Mutating a minibinder against Aspergillus translationally-controlled tumor protein

One lysine stood out in the binding site on the Aspergillus homolog of translationally-controlled tumor protein. It projected from a helix into a ring of side chains supplied by the binder, a three-helix protein of 64 residues. All structures and binding effects described here came from calculation, not experiment.

Target sequence: MTLFTDVISGDEMFSDAFPIKVVDDIVYEVDCAMIEVDREHEVFTEEEEEEEDNTILVNNLVHSFNLTRTSLDKKTYMLYLKGYMKKILKHVKETNPDRAEAFEQGAAQYAKKIIANFKDLEHYVGASVDPDAMVAILNYREDGVTPYFTFWKDGLRTKV

Starting binder sequence: QRRREAYEFSERADELFLRALMKLDTFSDEDYERFVRLTEDYAANPNDESDRRFIEGLEELLRQ

A model of the two together, with the target as the first chain:
Amino acid sequence: MTLFTDVISGDEMFSDAFPIKVVDDIVYEVDCAMIEVDREHEVFTEEEEEEEDNTILVNNLVHSFNLTRTSLDKKTYMLYLKGYMKKILKHVKETNPDRAEAFEQGAAQYAKKIIANFKDLEHYVGASVDPDAMVAILNYREDGVTPYFTFWKDGLRTKV
Amino acid sequence: QRRREAYEFSERADELFLRALMKLDTFSDEDYERFVRLTEDYAANPNDESDRRFIEGLEELLRQ
Repeated sequence: MTLFTDVISGDEMFSDAFPIKVVDDIVYEVDCAMIEVDREHEVFTEEEEEEEDNTILVNNLVHSFNLTRTSLDKKTYMLYLKGYMKKILKHVKETNPDRAEAFEQGAAQYAKKIIANFKDLEHYVGASVDPDAMVAILNYREDGVTPYFTFWKDGLRTKV
Repeated sequence: QRRREAYEFSERADELFLRALMKLDTFSDEDYERFVRLTEDYAANPNDESDRRFIEGLEELLRQ
């Protein structure tokens, strides 16, 4: 199993146990699903007759990797993104300089889609909640029912 | 009309921001600091005047 970790925070973000698609040579789009999981240590004294409804519905990728939902308005996201892109560009220039131009141009082009649809998106950070690290984007496929996460390819490293 | 004008400012601001992102590697430290300050002001002030400052500031920054 290959783990994908955030180059800034070191957080594990996803694995190849989930369907992965490379888009525009700039992001991974990772399909996920809503699943039922047991409530952790719920109240036992007052719900003894309703034990069968002791589950909650969660996103499987979020649950598996302890991703944390965060609230960002569009302008705050743009401020964050500028700083993030500069950090990742520096990382790319140090580790794979031939990639730098493709990252800079491609990231801005993909960000156009994020900003254009901003109100319809959910934002997640890794388990450490590092404010400088990647913000992953939850969206839905054109079928309206399949959720997927978008991760910056150049902001990740692989771990076997 | 007002809703249409707000949409046009938002679209222009987005376009200029994305153009600035495409120049990150070529900005001087001074230009990047200007970009940071413009974006900070934009994010902190949810009003039409800050939108105009952001647009005008980015147009100046990108003019060279």

That lysine was target K82, and around it lay binder F17 and L21 from the first helix and Y32, F35, V36 and T39 from the second. At one end of the site, binder D14 and D51 formed salt bridges with target K74 and K75. At the other, binder L24 and D25 approached target M85, L89, K93 and E104. Throughout, residues numbered 74 or higher belong to the target and the rest to the binder. Each round mutated the current lead, which at first was the starting design.

Round 1. With L24W and D25K, the predicted grip on the target was far looser than before. On the first helix, L24 had rested against target M85 and K86, while D25 had touched L89 and paired with K93. The variant could not be docked reliably. Tryptophan may have been too bulky, or the new lysine may have repelled K93, but the two effects could not be separated. Both mutations were dropped.

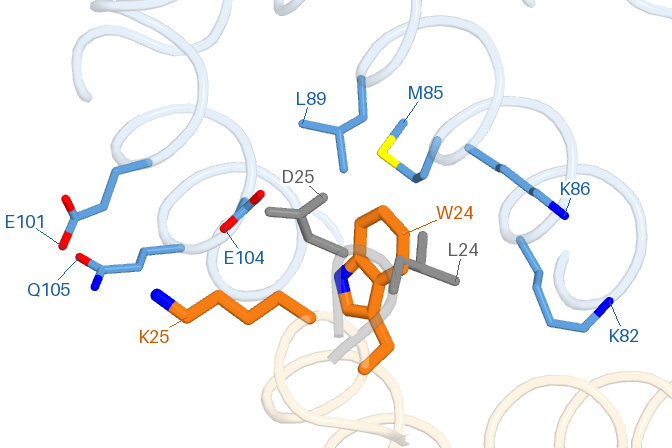
L24W and D25K near target M85, K86, L89 and E104, with old side chains in gray, new ones in orange and target residues in blue. In every panel, a dashed line is a polar contact in that particular model; the text counts only contacts that most of the models share.

Round 2. D25G was assessed alone, and the computed verdict was beneficial. The aspartate had formed a salt bridge with target K93, but it had also held its negative charge close to E104. Glycine gave up that bridge and the L89 contact while keeping the backbone hydrogen bond to E104. Relief from the repulsion probably outweighed the losses, a reminder to judge a salt bridge together with its neighbors. This variant became the current lead.

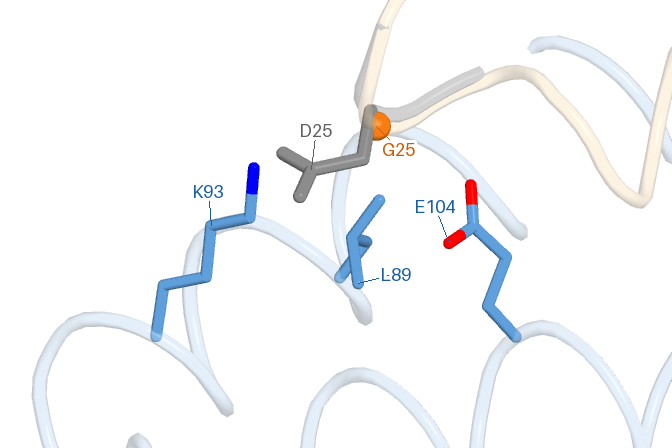
D25G beside target L89, K93 and E104.

Round 3. The bottom line on F35L was that predicted binding was unaffected. The phenylalanine on the second helix had leaned on target K82, which the smaller leucine only grazed. Elsewhere, the backbone of binder G25 gained a hydrogen bond to K93. The ring seemed dispensable, perhaps because several other residues enclosed K82. The lead kept F35.

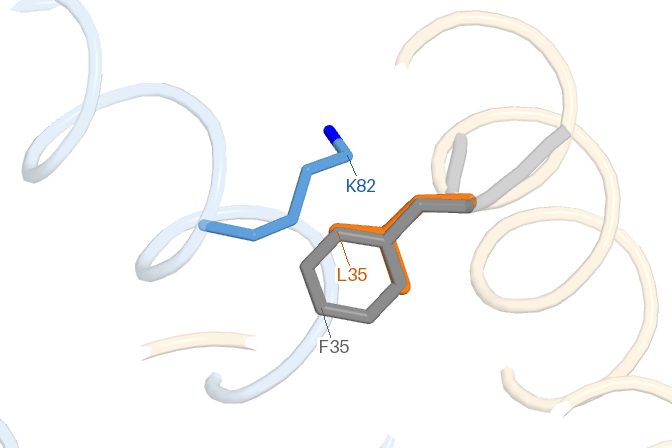
F35L next to target K82.

Round 4. The L18F variant's predicted affinity stayed about level with the current lead. Like leucine, phenylalanine covered target A111 and K112, and it also reached I115. Binder L21 picked up A108, but F17 lost I115. The larger side chain apparently redistributed the hydrophobic contact without improving it, and it was not retained.

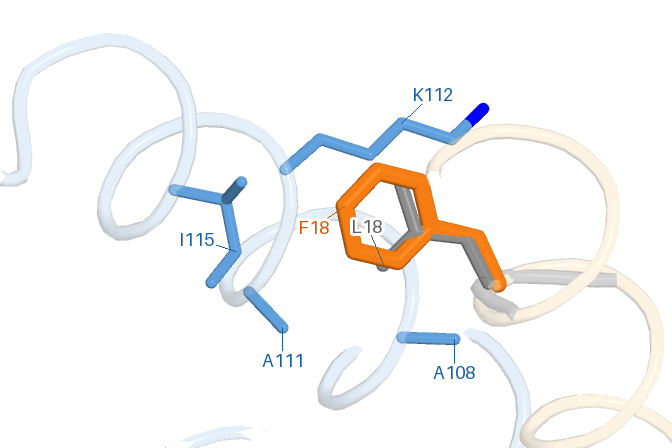
L18F among target A108, A111, K112 and I115.

Round 5. L24V left the modelled grip looser than before. Leucine had contacted target M85 and made a backbone hydrogen bond to E104, whereas valine touched only K86. Binder L21 gained L81 and M85, but M22 lost its backbone hydrogen bond to Q105. The shorter side chain may have filled the space too poorly to hold this end of the helix in place. L24 stayed.

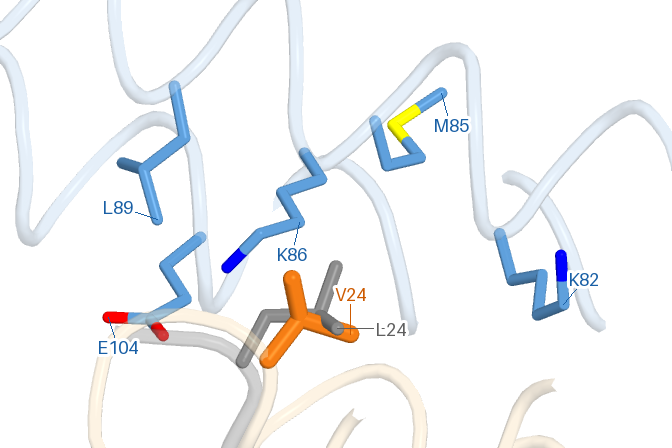
L24V near target K82, M85, K86, L89 and E104.

Round 6. For A43P, the computed verdict was strongly detrimental. Alanine on the second helix had fitted against target K75 and L79, while proline made no lasting contact. Binder F17, L18 and V36 lost I115, A111 and K82, respectively, although L18 and L21 found other partners. Proline lacks the amide hydrogen that a helix uses for hydrogen bonding, so it probably distorted the backbone and shifted the interface. It was rejected.

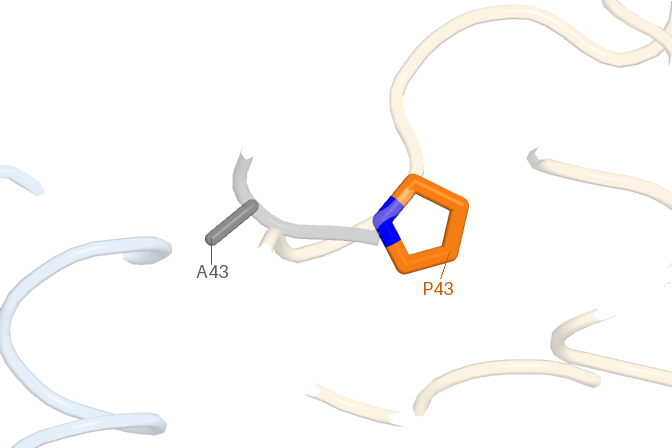
A43P with the old binder laid onto the new pose, and no target residue near enough to be drawn.

Round 7. E40Y came down to no real change in predicted binding. Glutamate and tyrosine both lay against target L79 from the second helix. Binder L21 gained M85 and G25 gained a backbone hydrogen bond to K93, with no net benefit. Position 40 seemed indifferent to the choice between an acid and an aromatic ring, and E40 remained.

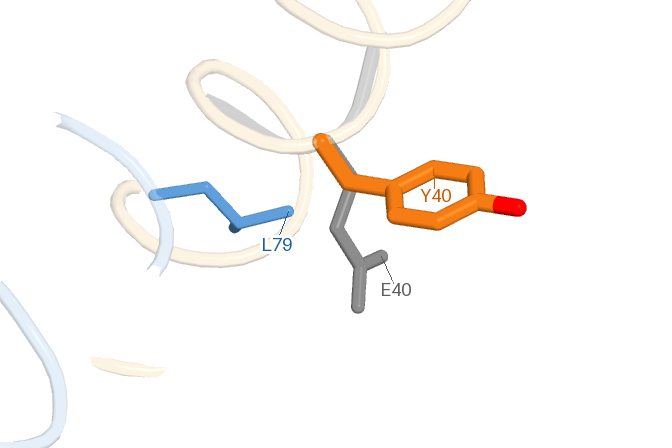
E40Y beside target L79.

Round 8. The L21W variant's expected affinity sank far below that of the current lead. Leucine had sat against target K82, and with tryptophan no dependable arrangement of the complex emerged. This position faced the middle of the site, where a rigid double ring probably had too little room. The lead kept L21.

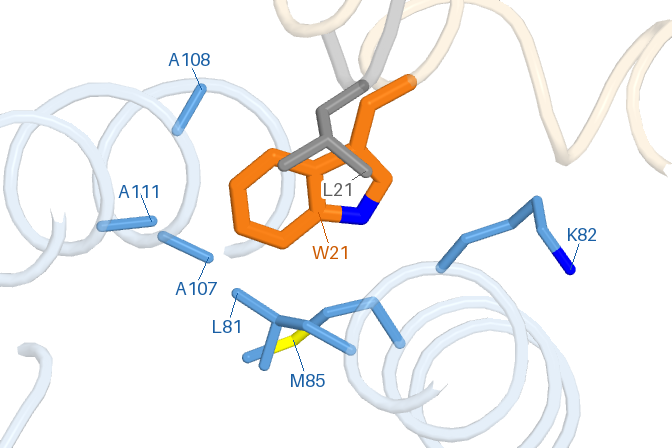
L21W among target L81, K82, M85, A108 and A111.

Round 9. With T39F, the predicted grip was much looser than before. Threonine had nestled against target L79 and K82, and the phenylalanine variant had no convincing binding position. The second helix apparently passed so close to the target here that a ring would have pushed the two apart. The mutation was discarded.

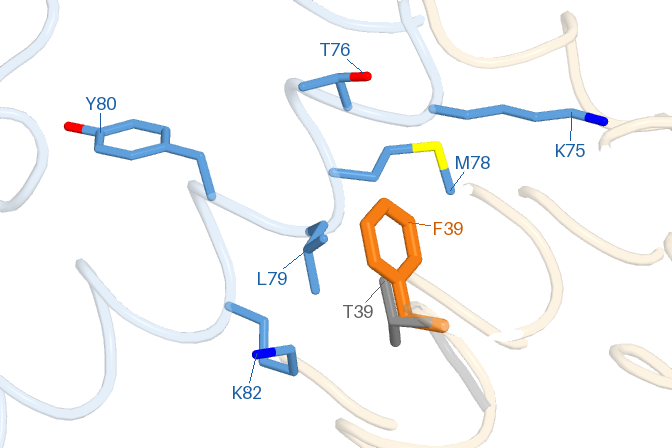
T39F laid onto the earlier design's pose, near target K75, M78, L79 and K82.

Round 10. F17L and G25P were evaluated together, and the modelled verdict was heavily detrimental. F17 had spanned target M78, K82 and I115, while G25 had bonded to E104 through its backbone. The variant's placement on the target was too uncertain to interpret. Leucine may have underfilled the hydrophobic patch, or proline may have disturbed the backbone near E104. Neither could be blamed alone, and neither was kept.

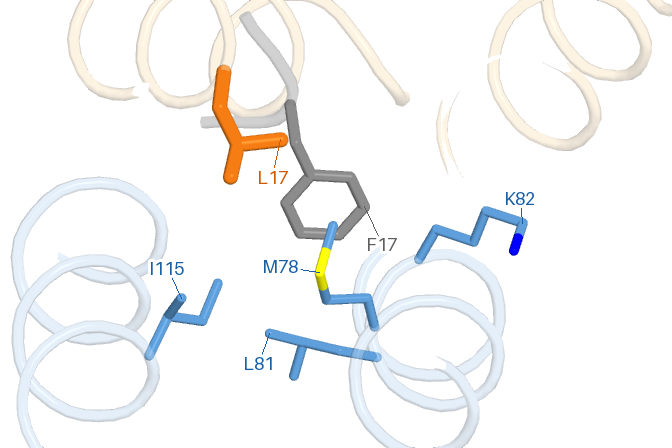
F17L among target M78, L81, K82 and I115.

Round 11. The upshot of R19Q with M22G was essentially unaltered predicted binding. Neither arginine nor glutamine at position 19 engaged the target steadily. Glycine lost methionine's side-chain contacts with target Q105 and A108 but preserved the backbone hydrogen bond to Q105. Binder L18 gained I115 and L21 gained L81 and M85, which may have compensated, while A43 lost L79. The lead was unchanged.

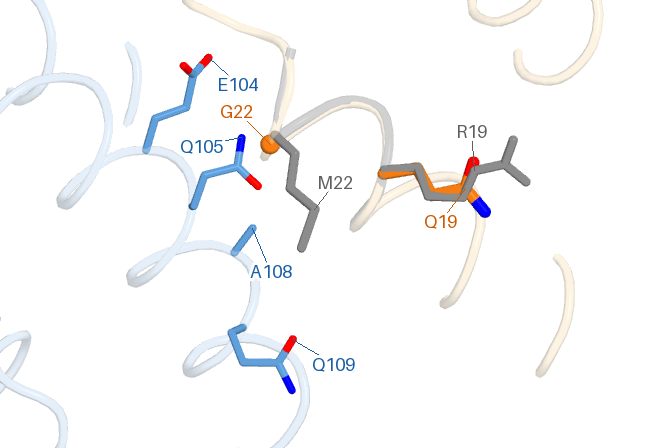
M22G and R19Q, with target E104, Q105, A108 and Q109.

Round 12. With V36T and T39S, the predicted affinity rose above that of the current lead. Threonine is shaped like valine but carries a hydroxyl, and T36 kept the contact with target K82 while adding a hydrogen bond to it. Binder Y32 also gained a hydrogen bond to K82. The smaller S39 still touched L79 and K82, although A43 lost L79. Polar partners for the lysine's charged tip plausibly helped, as might less bulk at position 39, but neither mutation was tested alone. Both joined D25G in the new lead.

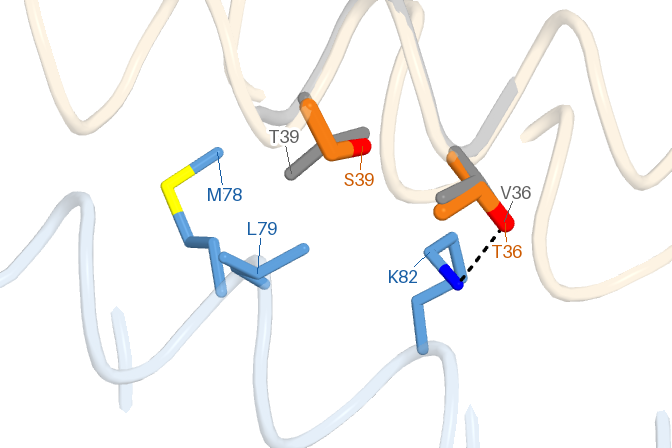
T39S and V36T near target M78, L79 and K82.

Round 13. Q1S with L24I gave a computed grip no tighter or looser than before. Position 1, in the terminal loop, had no steady target contact in either form. Isoleucine traded leucine's contact with target M85 for K82, K86 and E104, including a backbone hydrogen bond to E104. It has one more carbon than valine, which suggested that position 24 needed roughly leucine's volume more than its exact shape. Neither mutation was adopted.

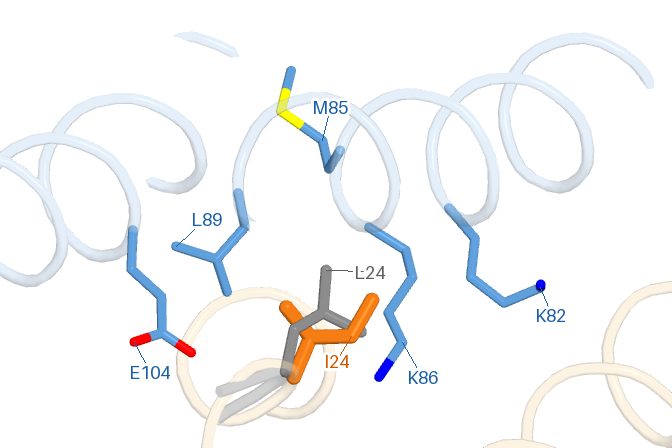
L24I near target K82, M85, K86, L89 and E104.

Round 14. L24I was paired with A43V, and the predicted effect was inconsequential. I24 again left target M85 for K82 and K86 and bonded to E104 through its backbone. V43 kept alanine's contact with K75 and added L79. Binder L18 gained I115 and L21 gained L81, but L21 and S39 both lost K82. Valine's acceptability supported the idea that proline had harmed position 43 through the backbone. The lead stayed as it was.

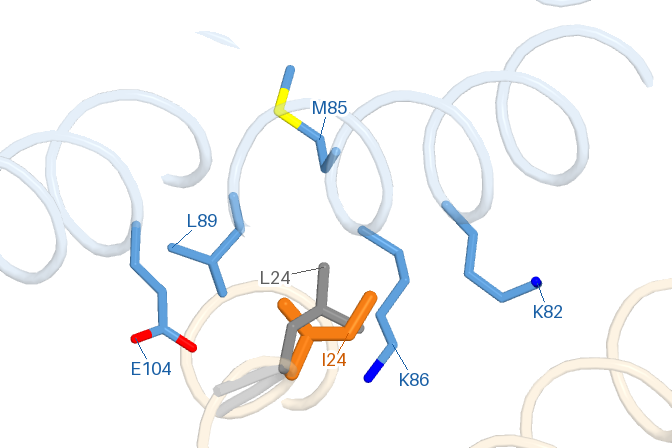
L24I from the L24I and A43V variant, near target K82, M85, K86 and E104.

Round 15. The bottom line on F17L with L18Y was much poorer predicted binding. These first-helix neighbors had covered target M78, K82, I115, A111 and K112, and the variant could not be positioned with any certainty. Both variants containing F17L had now fared badly, and a ring at position 18 had been tolerated in round 4. That cast suspicion on the loss of F17, although tyrosine's hydroxyl could also have interfered. Both mutations were dropped.

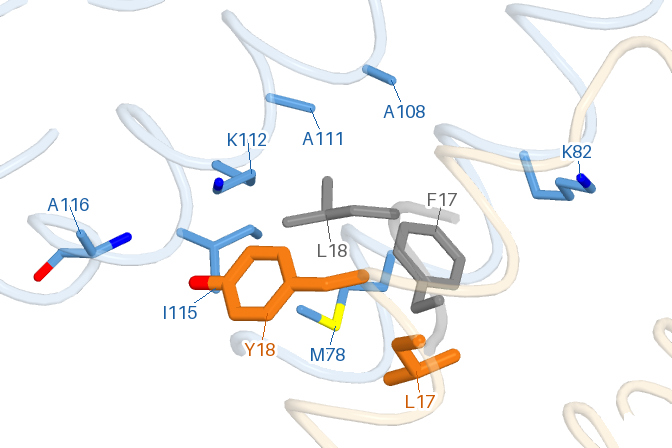
F17L and L18Y near target M78, K82, A111, K112 and I115.

Round 16. With M22G alone, the modelled affinity remained roughly level with the current lead. Methionine's contacts with target Q105 and A108 gave way to a backbone hydrogen bond to Q105, while binder L18 gained I115 and L21 gained L81. The methionine side chain therefore seemed replaceable. With nothing gained overall, M22 stayed.

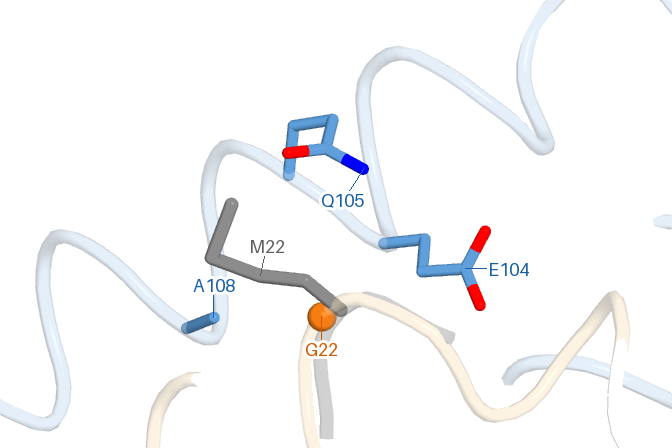
M22G beside target E104, Q105 and A108.

Round 17. Combining M22G and A43V left the predicted grip much as before. G22 again bonded to target Q105 through its backbone, and V43 touched both K75 and L79. Binder L18 gained I115 and L21 gained L81 and A108, but L21 lost K82 and S39 lost L79. The gains and losses appeared to cancel, and the pair was not carried forward.

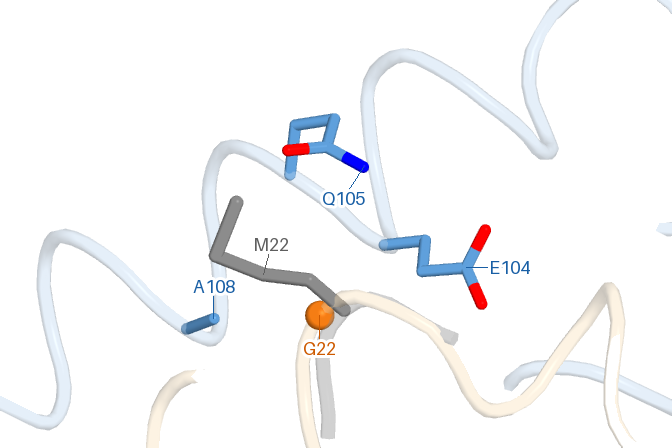
M22G from the M22G and A43V variant, beside target E104, Q105 and A108.

Round 18. For D14V, the computed verdict was detrimental. Valine on the first helix kept the contact with target I115 but could not form aspartate's salt bridge with K74. Binder S10 also lost its hydrogen bond to K74, F17 lost I115 and S39 lost L79. New contacts from binder F9 to K75 and M78 did not make up for this. Leaving K74 without its polar partners was the likely cost, and D14 was retained.

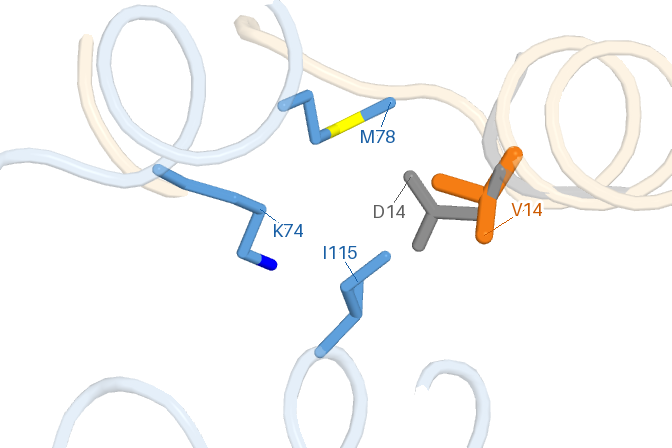
D14V near target K74, M78 and I115.

The best design overall was the lead from round 12, carrying D25G, V36T and T39S. It was predicted to bind better than the starting design, and its interface was modelled with confidence.

Final binder sequence: QRRREAYEFSERADELFLRALMKLGTFSDEDYERFTRLSEDYAANPNDESDRRFIEGLEELLRQ

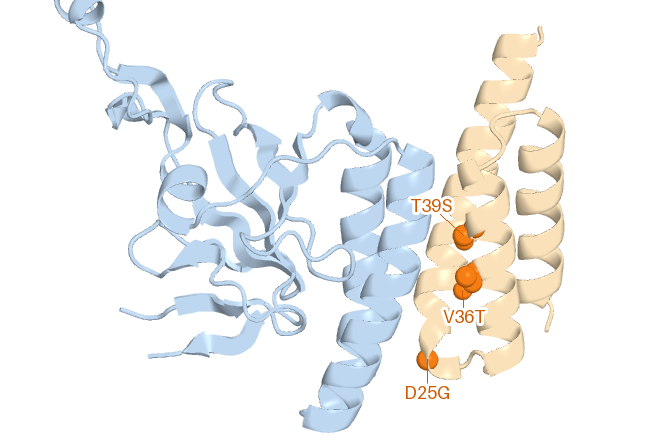
The whole final complex, with the target in pale blue, the binder in pale orange and the side chains that differ from the start as orange spheres.

The predictions favored a binder that combined a snug hydrophobic center with polar partners for the target's lysines. Binder F17 lay across target M78, K82 and I115, and its ring looked worth preserving, although it was never mutated alone. Leucine suited position 21, and position 24 accepted leucine or isoleucine. Around target K82, the preferred arrangement had hydroxyls at binder Y32 and T36 and a small residue at 39. An acid at position 14, accompanied by S10, suited target K74, while the untested D51 paired with K75. At position 25, glycine kept a backbone bond to E104 without placing a like charge beside it.

The predictions argued against large rings at positions 21 and 39, proline at 43, shortening 24 to valine and replacing the acid at 14 with valine. Positions 18, 22, 35 and 40 tolerated the single mutations tried, but added bulk or reshuffled contacts there brought no predicted gain in binding.